User: The surface I want to cover on this target is a mixed one: greasy and aromatic side chains lie among positive and negative ones. A binder has to bury the first kind without leaving the charges unanswered. The target is a Sel1 repeat family protein from bacteria, possibly one domain of it, and the binder is a 93-residue minibinder.
Target: MILADYIAGEEANQRGDRQTAFQEFYAAAQKGDGRAYGKLGSMYLYGLGTKKDYHQAYIWFHMGYLTGERESERFRDAASSMMNRKEYLKAVDAAEIQRVKLNLGTEPPQQMPPKPNR
Starting binder: NLLTPEEIEAAKKRLVEVLEQIIADMKRRGLPSKKLVEEAERVLKSAKPSDTKKVNEAANLLSEVAVRDNVSGEKFNDLMIERFRLQNLLEAQ

Modelled complex:
Amino acid sequence: MILADYIAGEEANQRGDRQTAFQEFYAAAQKGDGRAYGKLGSMYLYGLGTKKDYHQAYIWFHMGYLTGERESERFRDAASSMMNRKEYLKAVDAAEIQRVKLNLGTEPPQQMPPKPNR
Amino acid sequence: NLLTPEEIEAAKKRLVEVLEQIIADMKRRGLPSKKLVEEAERVLKSAKPSDTKKVNEAANLLSEVAVRDNVSGEKFNDLMIERFRLQNLLEAQ
């Protein structure tokens, strides 16, 4: 169940069980639960519950970007800055494969109004 | 890019400043994981900027809070990205 995986991930997160949280968010993301994309990207970026992996962080932040998470675009670009050109091109190719697998569009959905500065 | 010793020292000091700003931002939010924020603050206060191990420990605790408590926001994200870039710049030295 898509909802069950994400909720289980959040519960594991609250307990500090990073490995279980990663596994549950990974499962949710693979099943198309968009709430998990940016979270999974962050876990790869910082090495929480998994080994740090800028290639995977790029992929999942890109999925988050395509679902309308503006923050994911910035973190995707930060991850890309850690990769040389060959690594970056591989990540772009892998992200396209993941996008197709998840049946996502090639652009984010309709733009939301900008948030007020805080 | 290789930095001069002076630039490396400045980057380490800036990293501590950025982590302090992240801590201040998180404290204003009343987060469920506030004890981890307090621990990160204690670790950071116990360290000189040159104590890479302790500075990284504090940064890791703050990353855990961010993921656990879904911390976001434009200013917070700016700080996290700057922290990320500084850590990686210093690791490349």
């Amino acid at each position: 169940m898509i909802l069950a995986d994400y909720i289980a991930g959040e519960e594991a997160n609250q307990r500090g069980d990073r490995q279980t949280a990663f596994q549950e968010f990974y499962a949710a993301a693979q099943k198309g639960d968009g709430r998990a994309y940016g979270k999974l990207g962050s876990m790869y970026l910082y090495g929480l519950g998994t080994k740090k992996d800028y290639h995977q962080a790029y992929i999942w932040f890109h999925m988050g970007y395509l679902t309308g998470e503006r923050e994911s675009e910035r973190f995707r670009d930060a991850a890309s800055s850690m990769m040389n050109r060959k690594e970056y091109l591989k990540a772009v190719d892998a992200a396209e494969i993941q996008r197709v697998k998840l049946n996502l569009g090639t652009e984010p959905p309709q733009q939301m109004p900008p948030k007020p500065n805080r | 890019n290789l930095l001069t010793p002076e630039e490396i020292e400045a980057a380490k000091k800036r990293l501590v400043e950025v982590l302090e700003q992240i801590i201040a931002d998180m404290k204003r939010r009343g987060l469920p994981s506030k004890k981890l924020v307090e621990e990160a603050e204690r670790v950071l206060k116990s360290a000189k900027p040159s104590d890479t191990k302790k500075v990284n420990e504090a940064a890791n605790l703050l990353s855990e809070v961010a993921v656990r408590d879904n911390v976001s926001g434009e200013k917070f994200n700016d700080l996290m990205i700057e922290r990320f870039r500084l850590q990686n710049l210093l690791e490349a030295q």
What does the starting binder do there, and how are changes to it judged?

Model: Its third and fourth helices do most of the work. In helix 3, Ser63 touches the target's Tyr46, Glu64 forms a salt bridge with the target's Arg18, and Val67 lies against the target's Leu48. In helix 4, Met80, Ile81 and Phe84 cover the target's Tyr46, Phe75 and Leu45, while Asp78 pairs with the target's Arg74. The structures come from a prediction model, and each change is judged by comparing computed scores for the interface, so nothing here is measured, and whether any design really binds is unknown.

User: Start in helix 4 with Asn77→His. Is it likely to make the binder stickier toward the target?

Model: No, likely less sticky, so the starting binder remains the running best. Asn77 rests against the target's Phe75; His77 touches both Phe75 and Arg74. Meanwhile Met80 loses Phe75, and Ile81 loses Arg74 and Phe75, picking up the target's Ala78 instead. The larger ring may be crowding out its greasy neighbors.

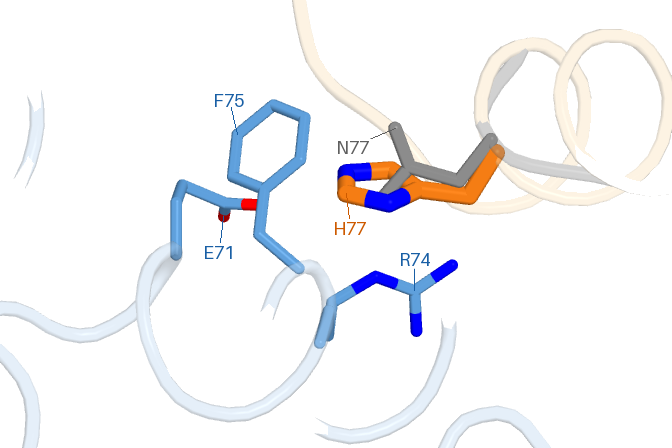
Asn77→His, with the old side chain in gray, the new one in orange and the target's Glu71, Arg74 and Phe75 in blue; the old binder is laid onto the new pose. Dashes in these pictures mark polar contacts in a single prediction; the text goes by what most predictions agree on, which may be fewer bonds.

User: Now helix 3, and Glu64→Val. Does it hurt the binder's binding?

Model: No, predicted binding is essentially unchanged, and the change is not carried forward. Glu64 touches the target's Arg18 and forms a salt bridge with it. Val64 still touches Arg18 but has no charge to offer. Perhaps the greasy contact makes up for the lost charge pair. The backbone hydrogen bond from the binder's Val67 to the target's Asn13 also disappears, with no visible penalty.

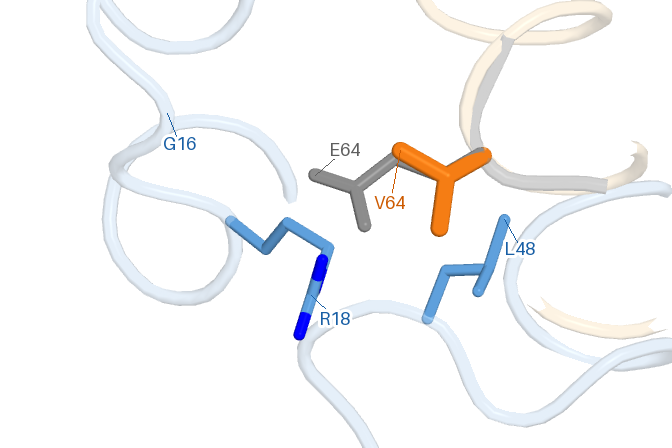
Glu64→Val, shown with the target's Gly16, Arg18 and Leu48.

User: One turn along the same helix is Val67. Would Val67→Trp make the binder better?

Model: Probably not; it looks far worse, and the running best stands. Val67 lies against the target's Leu48, and its backbone hydrogen-bonds to the target's Asn13 and Lys39. With Trp67, the model no longer finds a placement it trusts, so no new contacts can be read. The likely problem is size: Trp is much bulkier than Val.

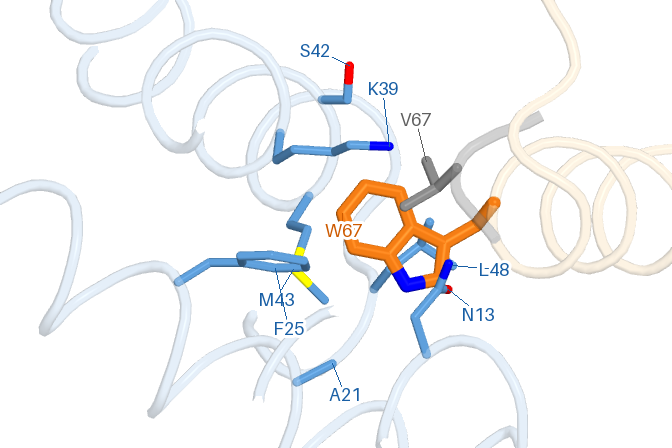
Val67→Trp, shown with the target's Asn13, Ala21, Phe25, Lys39, Ser42, Met43 and Leu48.

User: Back to helix 4, for Ile81→Met. Is that likely to make the binder stickier toward the target?

Model: No, likely less sticky, so Ile81 stays. Ile81 covers the target's Arg74 and Phe75. Met81 keeps both and adds Ala78, so the contacts at this position don't explain the drop. One possibility is that Met, being more flexible, pays more to be held in place.

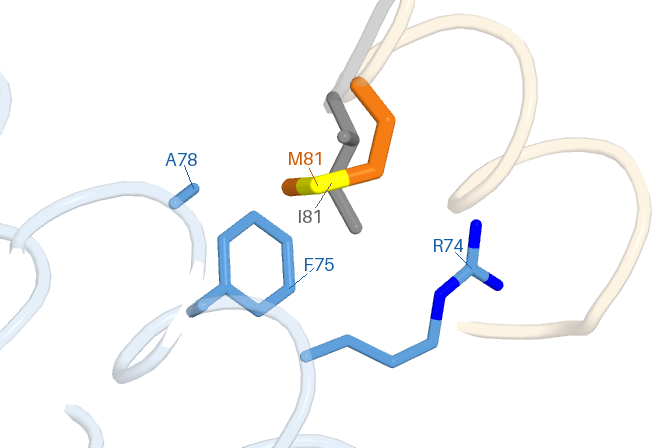
Ile81→Met, shown with the target's Arg74, Phe75 and Ala78.

User: What about the loop between those helices? Does Asn70→His hurt the binder's binding?

Model: Yes, it is predicted to hurt binding, and the running best keeps Asn70. Asn70 hydrogen-bonds to the target's Lys39. His70 keeps that bond and gains another to the target's Glu10. On paper that is an improvement, so the contacts give no reason for the loss.

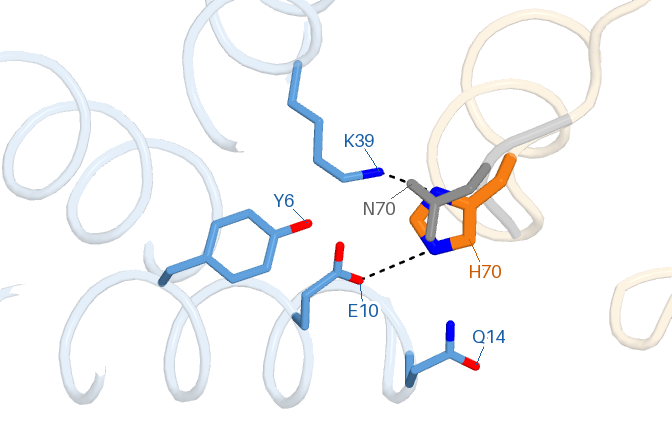
Asn70→His, shown with the target's Tyr6, Glu10, Gln14 and Lys39.

User: Next is Met80→Tyr, in helix 4. Would it make the binder better?

Model: Probably not; it looks far worse, and Met80 is retained. Met80 sits against two aromatic target residues, Tyr46 and Phe75. With Tyr80 the predicted complex becomes too uncertain to interpret. A rigid ring with a polar hydroxyl may be harder to fit here than a slim, flexible Met.

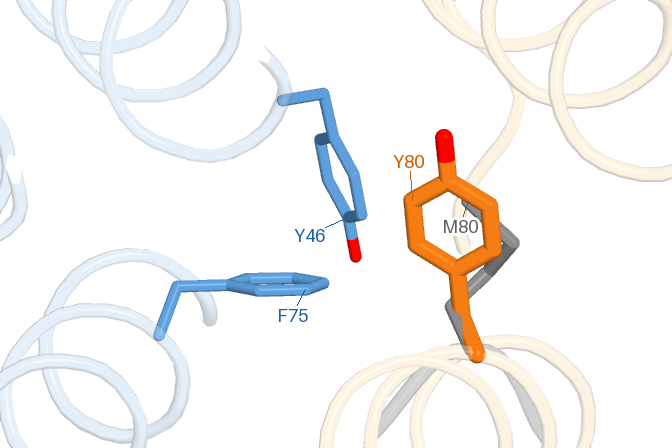
Met80→Tyr, shown with the target's Tyr46 and Phe75.

User: And Asp78→Pro, also in helix 4? Is it likely to make the binder stickier toward the target?

Model: No, likely far less sticky, so the running best does not move. Asp78 forms a salt bridge with the target's Arg74, which uncharged Pro cannot do. The model offers no dependable position for Pro78. Pro also tends to disrupt helices, so this design cannot say how much of the loss comes from the missing charge.

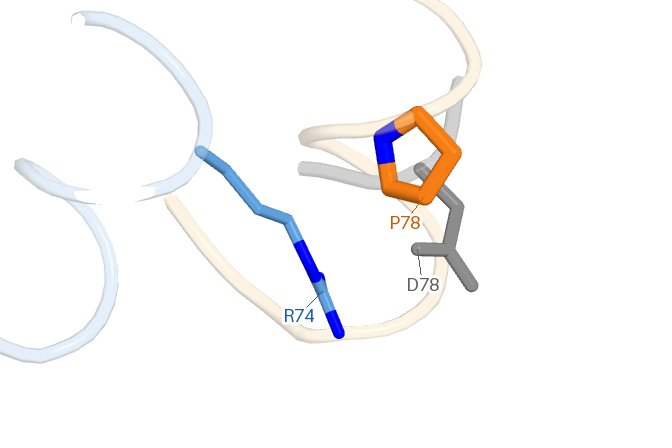
Asp78→Pro, shown with the target's Arg74.

User: Return to position 81, this time with a charge: Ile81→Glu. Does it hurt the binder's binding?

Model: Yes, it is predicted to hurt binding badly, and Ile81 stays once more. Ile81 lies against the target's Arg74 and Phe75. Glu could in principle pair with Arg74, but the prediction gives no reliable pose in which it does. Putting a charge where a greasy side chain meets Phe75 is the probable cost.

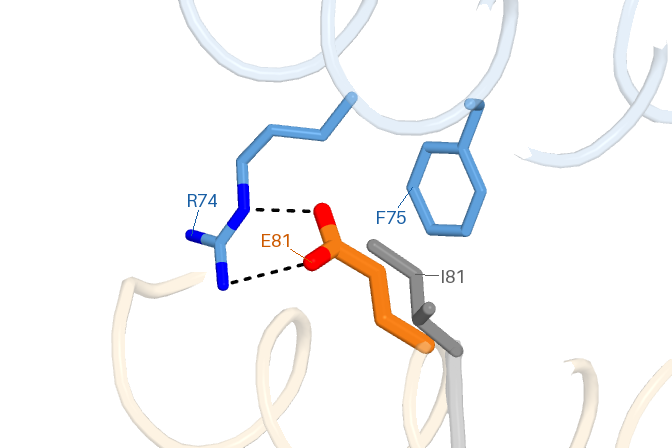
Ile81→Glu, shown with the target's Arg74 and Phe75.

User: Then take the charge away but keep the polarity, with Ile81→Gln. Would that make the binder better?

Model: Probably not; it looks far worse, and the running best is unchanged. The contacts at stake are again those of Ile81 with the target's Arg74 and Phe75, and Gln81 has no trustworthy placement to replace them. Since Gln is neutral, polarity alone may be enough to spoil this spot.

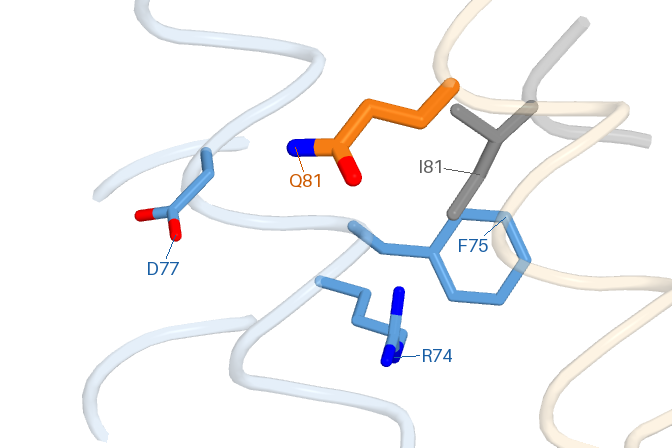
Ile81→Gln, shown with the target's Arg74, Phe75 and Asp77.

User: Helix 3 again, with Val67→Tyr. Is it likely to make the binder stickier toward the target?

Model: No, likely far less sticky, so Val67 remains. Val67 gives up its place against the target's Leu48, along with its backbone hydrogen bonds to Asn13 and Lys39, and the model cannot place Tyr67 with any confidence. Like Trp, Tyr is a large aromatic, which suggests there is little spare room here.

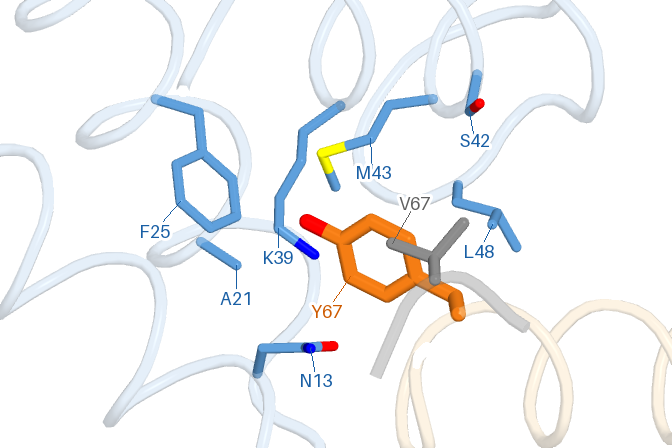
Val67→Tyr, shown with the target's Asn13, Ala21, Phe25, Lys39, Ser42, Met43 and Leu48.

User: Earlier in that helix is Asn60. Does Asn60→Gln hurt the binder's binding?

Model: No, it is predicted to help, and Gln60 joins the running best. Asn60 has no lasting contact with the target. The side chain of Gln60 hydrogen-bonds to the backbone of the target's Tyr46, perhaps because Gln is slightly longer. The backbone bond from the binder's Val67 to the target's Asn13 is lost, yet the design still comes out ahead.

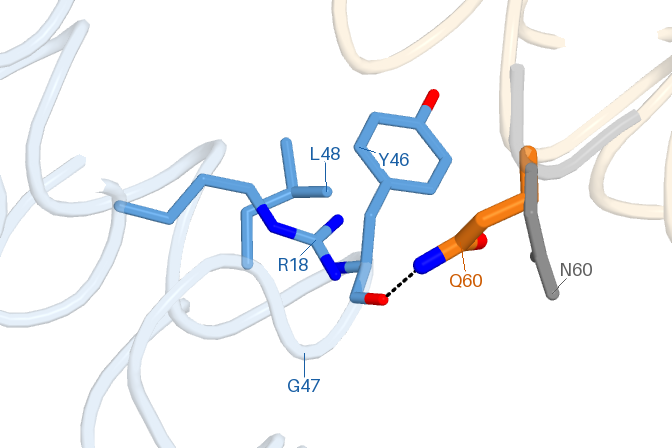
Asn60→Gln, shown with the target's Arg18, Tyr46, Gly47 and Leu48.

User: With Gln60 in place, look at position 77 again. Would Asn77→Asp make the binder better?

Model: Probably, yes, and Asp77 is carried forward. Both Asn77 and Asp77 touch the target's Phe75. Asp77 also brings a negative charge close to the target's Glu71, which should be unfavorable if anything. The contacts therefore don't account for the gain; they show only that Asp, close to Asn in size, keeps the Phe75 contact.

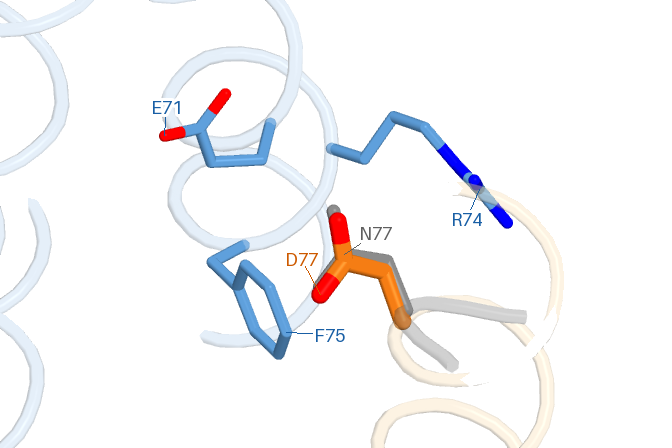
Asn77→Asp, shown with the target's Glu71, Arg74 and Phe75.

User: Further along helix 4 is Asn88→His. Is it likely to make the binder stickier toward the target?

Model: No, likely far less sticky, so Asn88 stays in the running best. Asn88 hydrogen-bonds to the target's Tyr54 and touches Met82. His88 keeps only Met82. Nearby, the binder's Phe84 loses Tyr54 and Ala78 but gains Tyr46, and Arg83 lets go of Tyr46. The lost hydrogen bond is a plausible part of the cost.

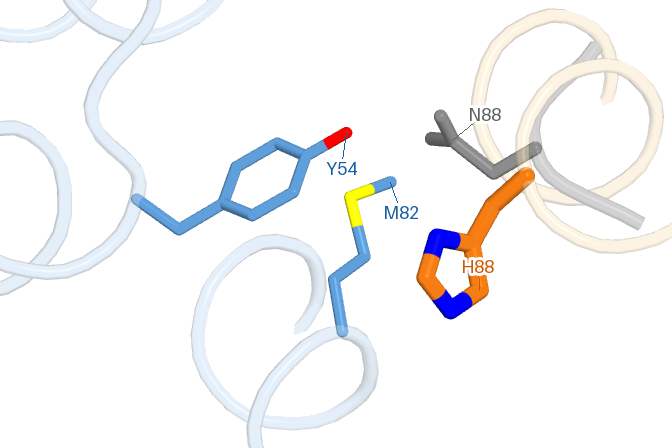
Asn88→His, shown with the target's Tyr54 and Met82.

User: Now Arg68→Phe in helix 3, a charged side chain traded for a greasy one. Does it hurt the binder's binding?

Model: No, it is predicted to help, and Phe68 enters the running best. Arg68 touches only the target's Asn13. Phe68 reaches Asn13, Arg18, Phe25, Met43 and Leu48, and its neighbor Val67 gains the target's Ser42 and Tyr46. A nonpolar ring probably suits the greasy part of this patch better than a charge does.

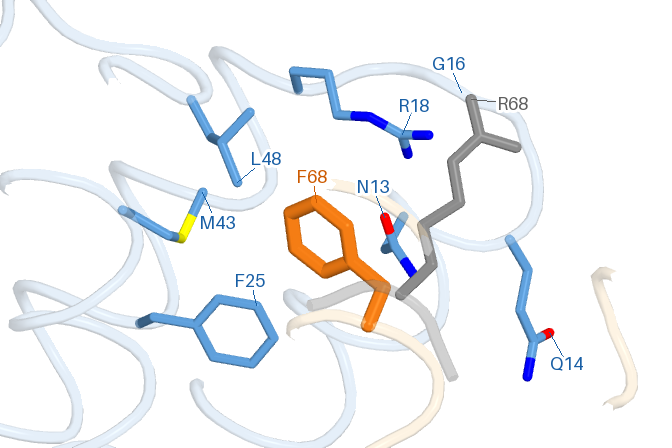
Arg68→Phe, shown with the target's Asn13, Gln14, Gly16, Arg18, Phe25, Met43 and Leu48.

User: On that background, would Ile81→Thr make the binder better?

Model: Probably not; it looks far worse, and Ile81 holds its place. Ile81 still covers the target's Arg74 and Phe75, whereas Thr81 leaves the model without a pose worth reading. Thr is branched like Ile but smaller and more polar, so it likely offers Phe75 too little greasy surface.

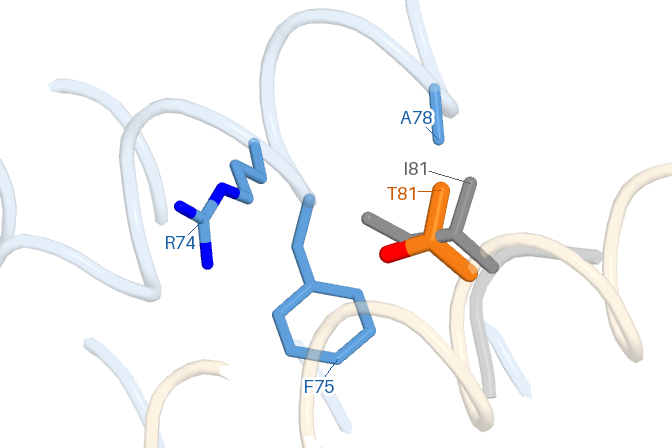
Ile81→Thr, shown with the target's Arg74, Phe75 and Ala78.

User: Next in helix 4 is Phe84→Ser. Is it likely to make the binder stickier toward the target?

Model: No, likely far less sticky, and the running best keeps Phe84. Phe84 touches the target's Leu45, Tyr54, Ala78 and Met82. Ser84 holds on to none of them. The likely reason is simple: a small polar side chain cannot fill the space of a large greasy ring. The binder's Asp77 also ends up near the like-charged Glu71 of the target.

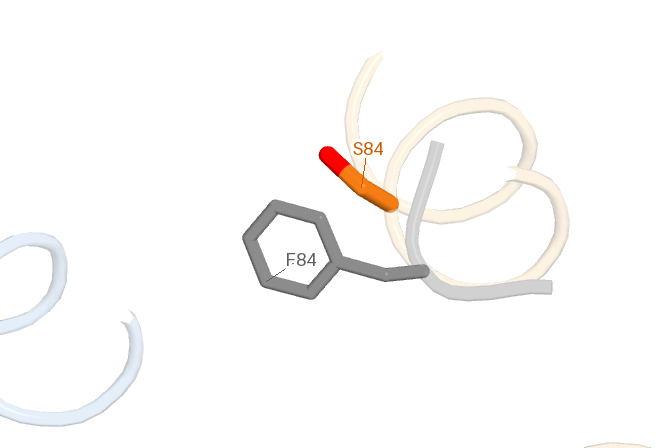
Phe84→Ser, with the old binder laid onto the new pose; no target residue is close enough to be drawn.

User: Does position 68 need a ring, or just something greasy? Does Phe68→Met hurt the binder's binding?

Model: Yes, it is predicted to hurt binding, so Phe68 stays. Met68 keeps the target's Asn13 and Arg18 but loses Phe25, Met43 and Leu48. Val67 also gives up Ser42 and Tyr46. Met is greasy too, so the broad aromatic face of Phe is probably what matters.

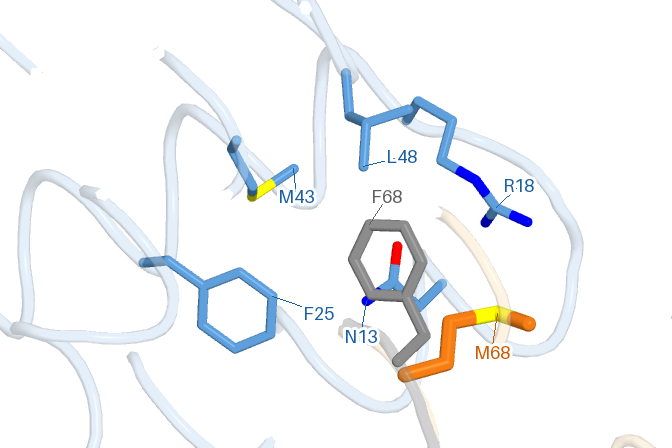
Phe68→Met, shown with the target's Asn13, Arg18, Phe25, Met43 and Leu48.

User: Try Asn88→His again, now that Phe68 is present. Would it make the binder better?

Model: Probably not; it looks worse, though the drop is smaller than before Phe68 was there. Asn88 remains in the running best. As before, His88 keeps the target's Met82 and loses the hydrogen bond to Tyr54, which again is the likeliest reason.

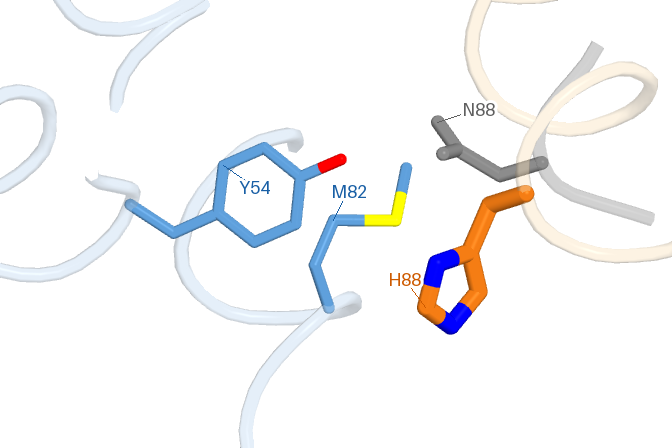
Asn88→His on the background with Phe68, shown with the target's Tyr54 and Met82.

User: And Phe68→Tyr, which keeps the ring but adds a hydroxyl? Is it likely to make the binder stickier toward the target?

Model: No, likely unchanged, so Phe68 is kept. Tyr68 still touches the target's Asn13, Arg18, Phe25 and Met43, and loses only Leu48. Keeping the ring against most of the same surface probably explains the near tie.

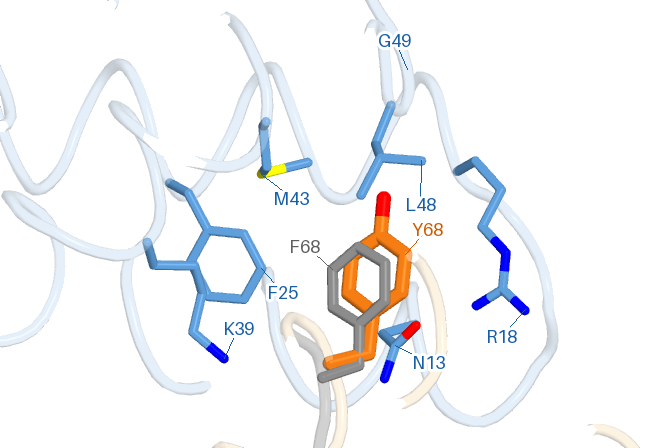
Phe68→Tyr, shown with the target's Asn13, Arg18, Phe25, Lys39, Met43, Leu48 and Gly49.

User: Which design is the overall best, then?

Model: It is the starting binder with three changes, Asn60→Gln, Arg68→Phe and Asn77→Asp. It is predicted to bind far better than the start, and the model is confident of its interface.
Final binder: NLLTPEEIEAAKKRLVEVLEQIIADMKRRGLPSKKLVEEAERVLKSAKPSDTKKVNEAAQLLSEVAVFDNVSGEKFDDLMIERFRLQNLLEAQ

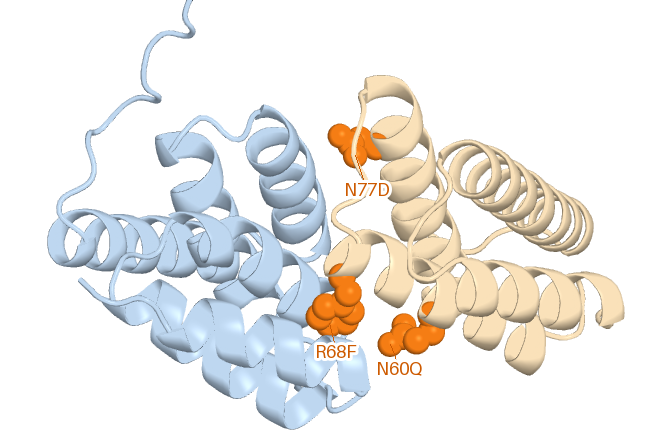
The whole final complex, with the target in pale blue, the binder in pale orange and the side chains that differ from the start as orange spheres.

User: What does this target want from a binder?

Model: The predictions favor a greasy core on helices 3 and 4, with polar contacts around it. Position 81 wants Ile against the target's Arg74 and Phe75: Met costs something, and Glu, Gln and Thr cost far more. Position 67 wants a compact side chain such as Val, not Trp or Tyr. Position 68 wants an aromatic ring facing the target's Phe25 and Met43; Phe and Tyr come out level, and Met falls short. Position 84 wants a large greasy group like Phe, though only Ser has been tried against it, and position 80 favors Met over Tyr.

Among the polar positions, Asn88 is worth keeping for its hydrogen bond to the target's Tyr54, and Gln60 for its bond to the backbone of Tyr46. Asn70 is preferred to His, and at position 77 Asp is preferred to Asn, and Asn to His, though the contacts explain neither Asn70's edge nor Asp77's. Asp78 faces the target's Arg74, but Pro is a harsh test, so the value of that charge is unsettled. Position 64 looks tolerant, since Glu and Val score alike.

What to avoid, then, is polar side chains at 81 and 84, oversized rings at 67, and Pro at 78. A count of contacts is also a poor guide by itself: Met81 and His70 each gain one and are still predicted to do worse.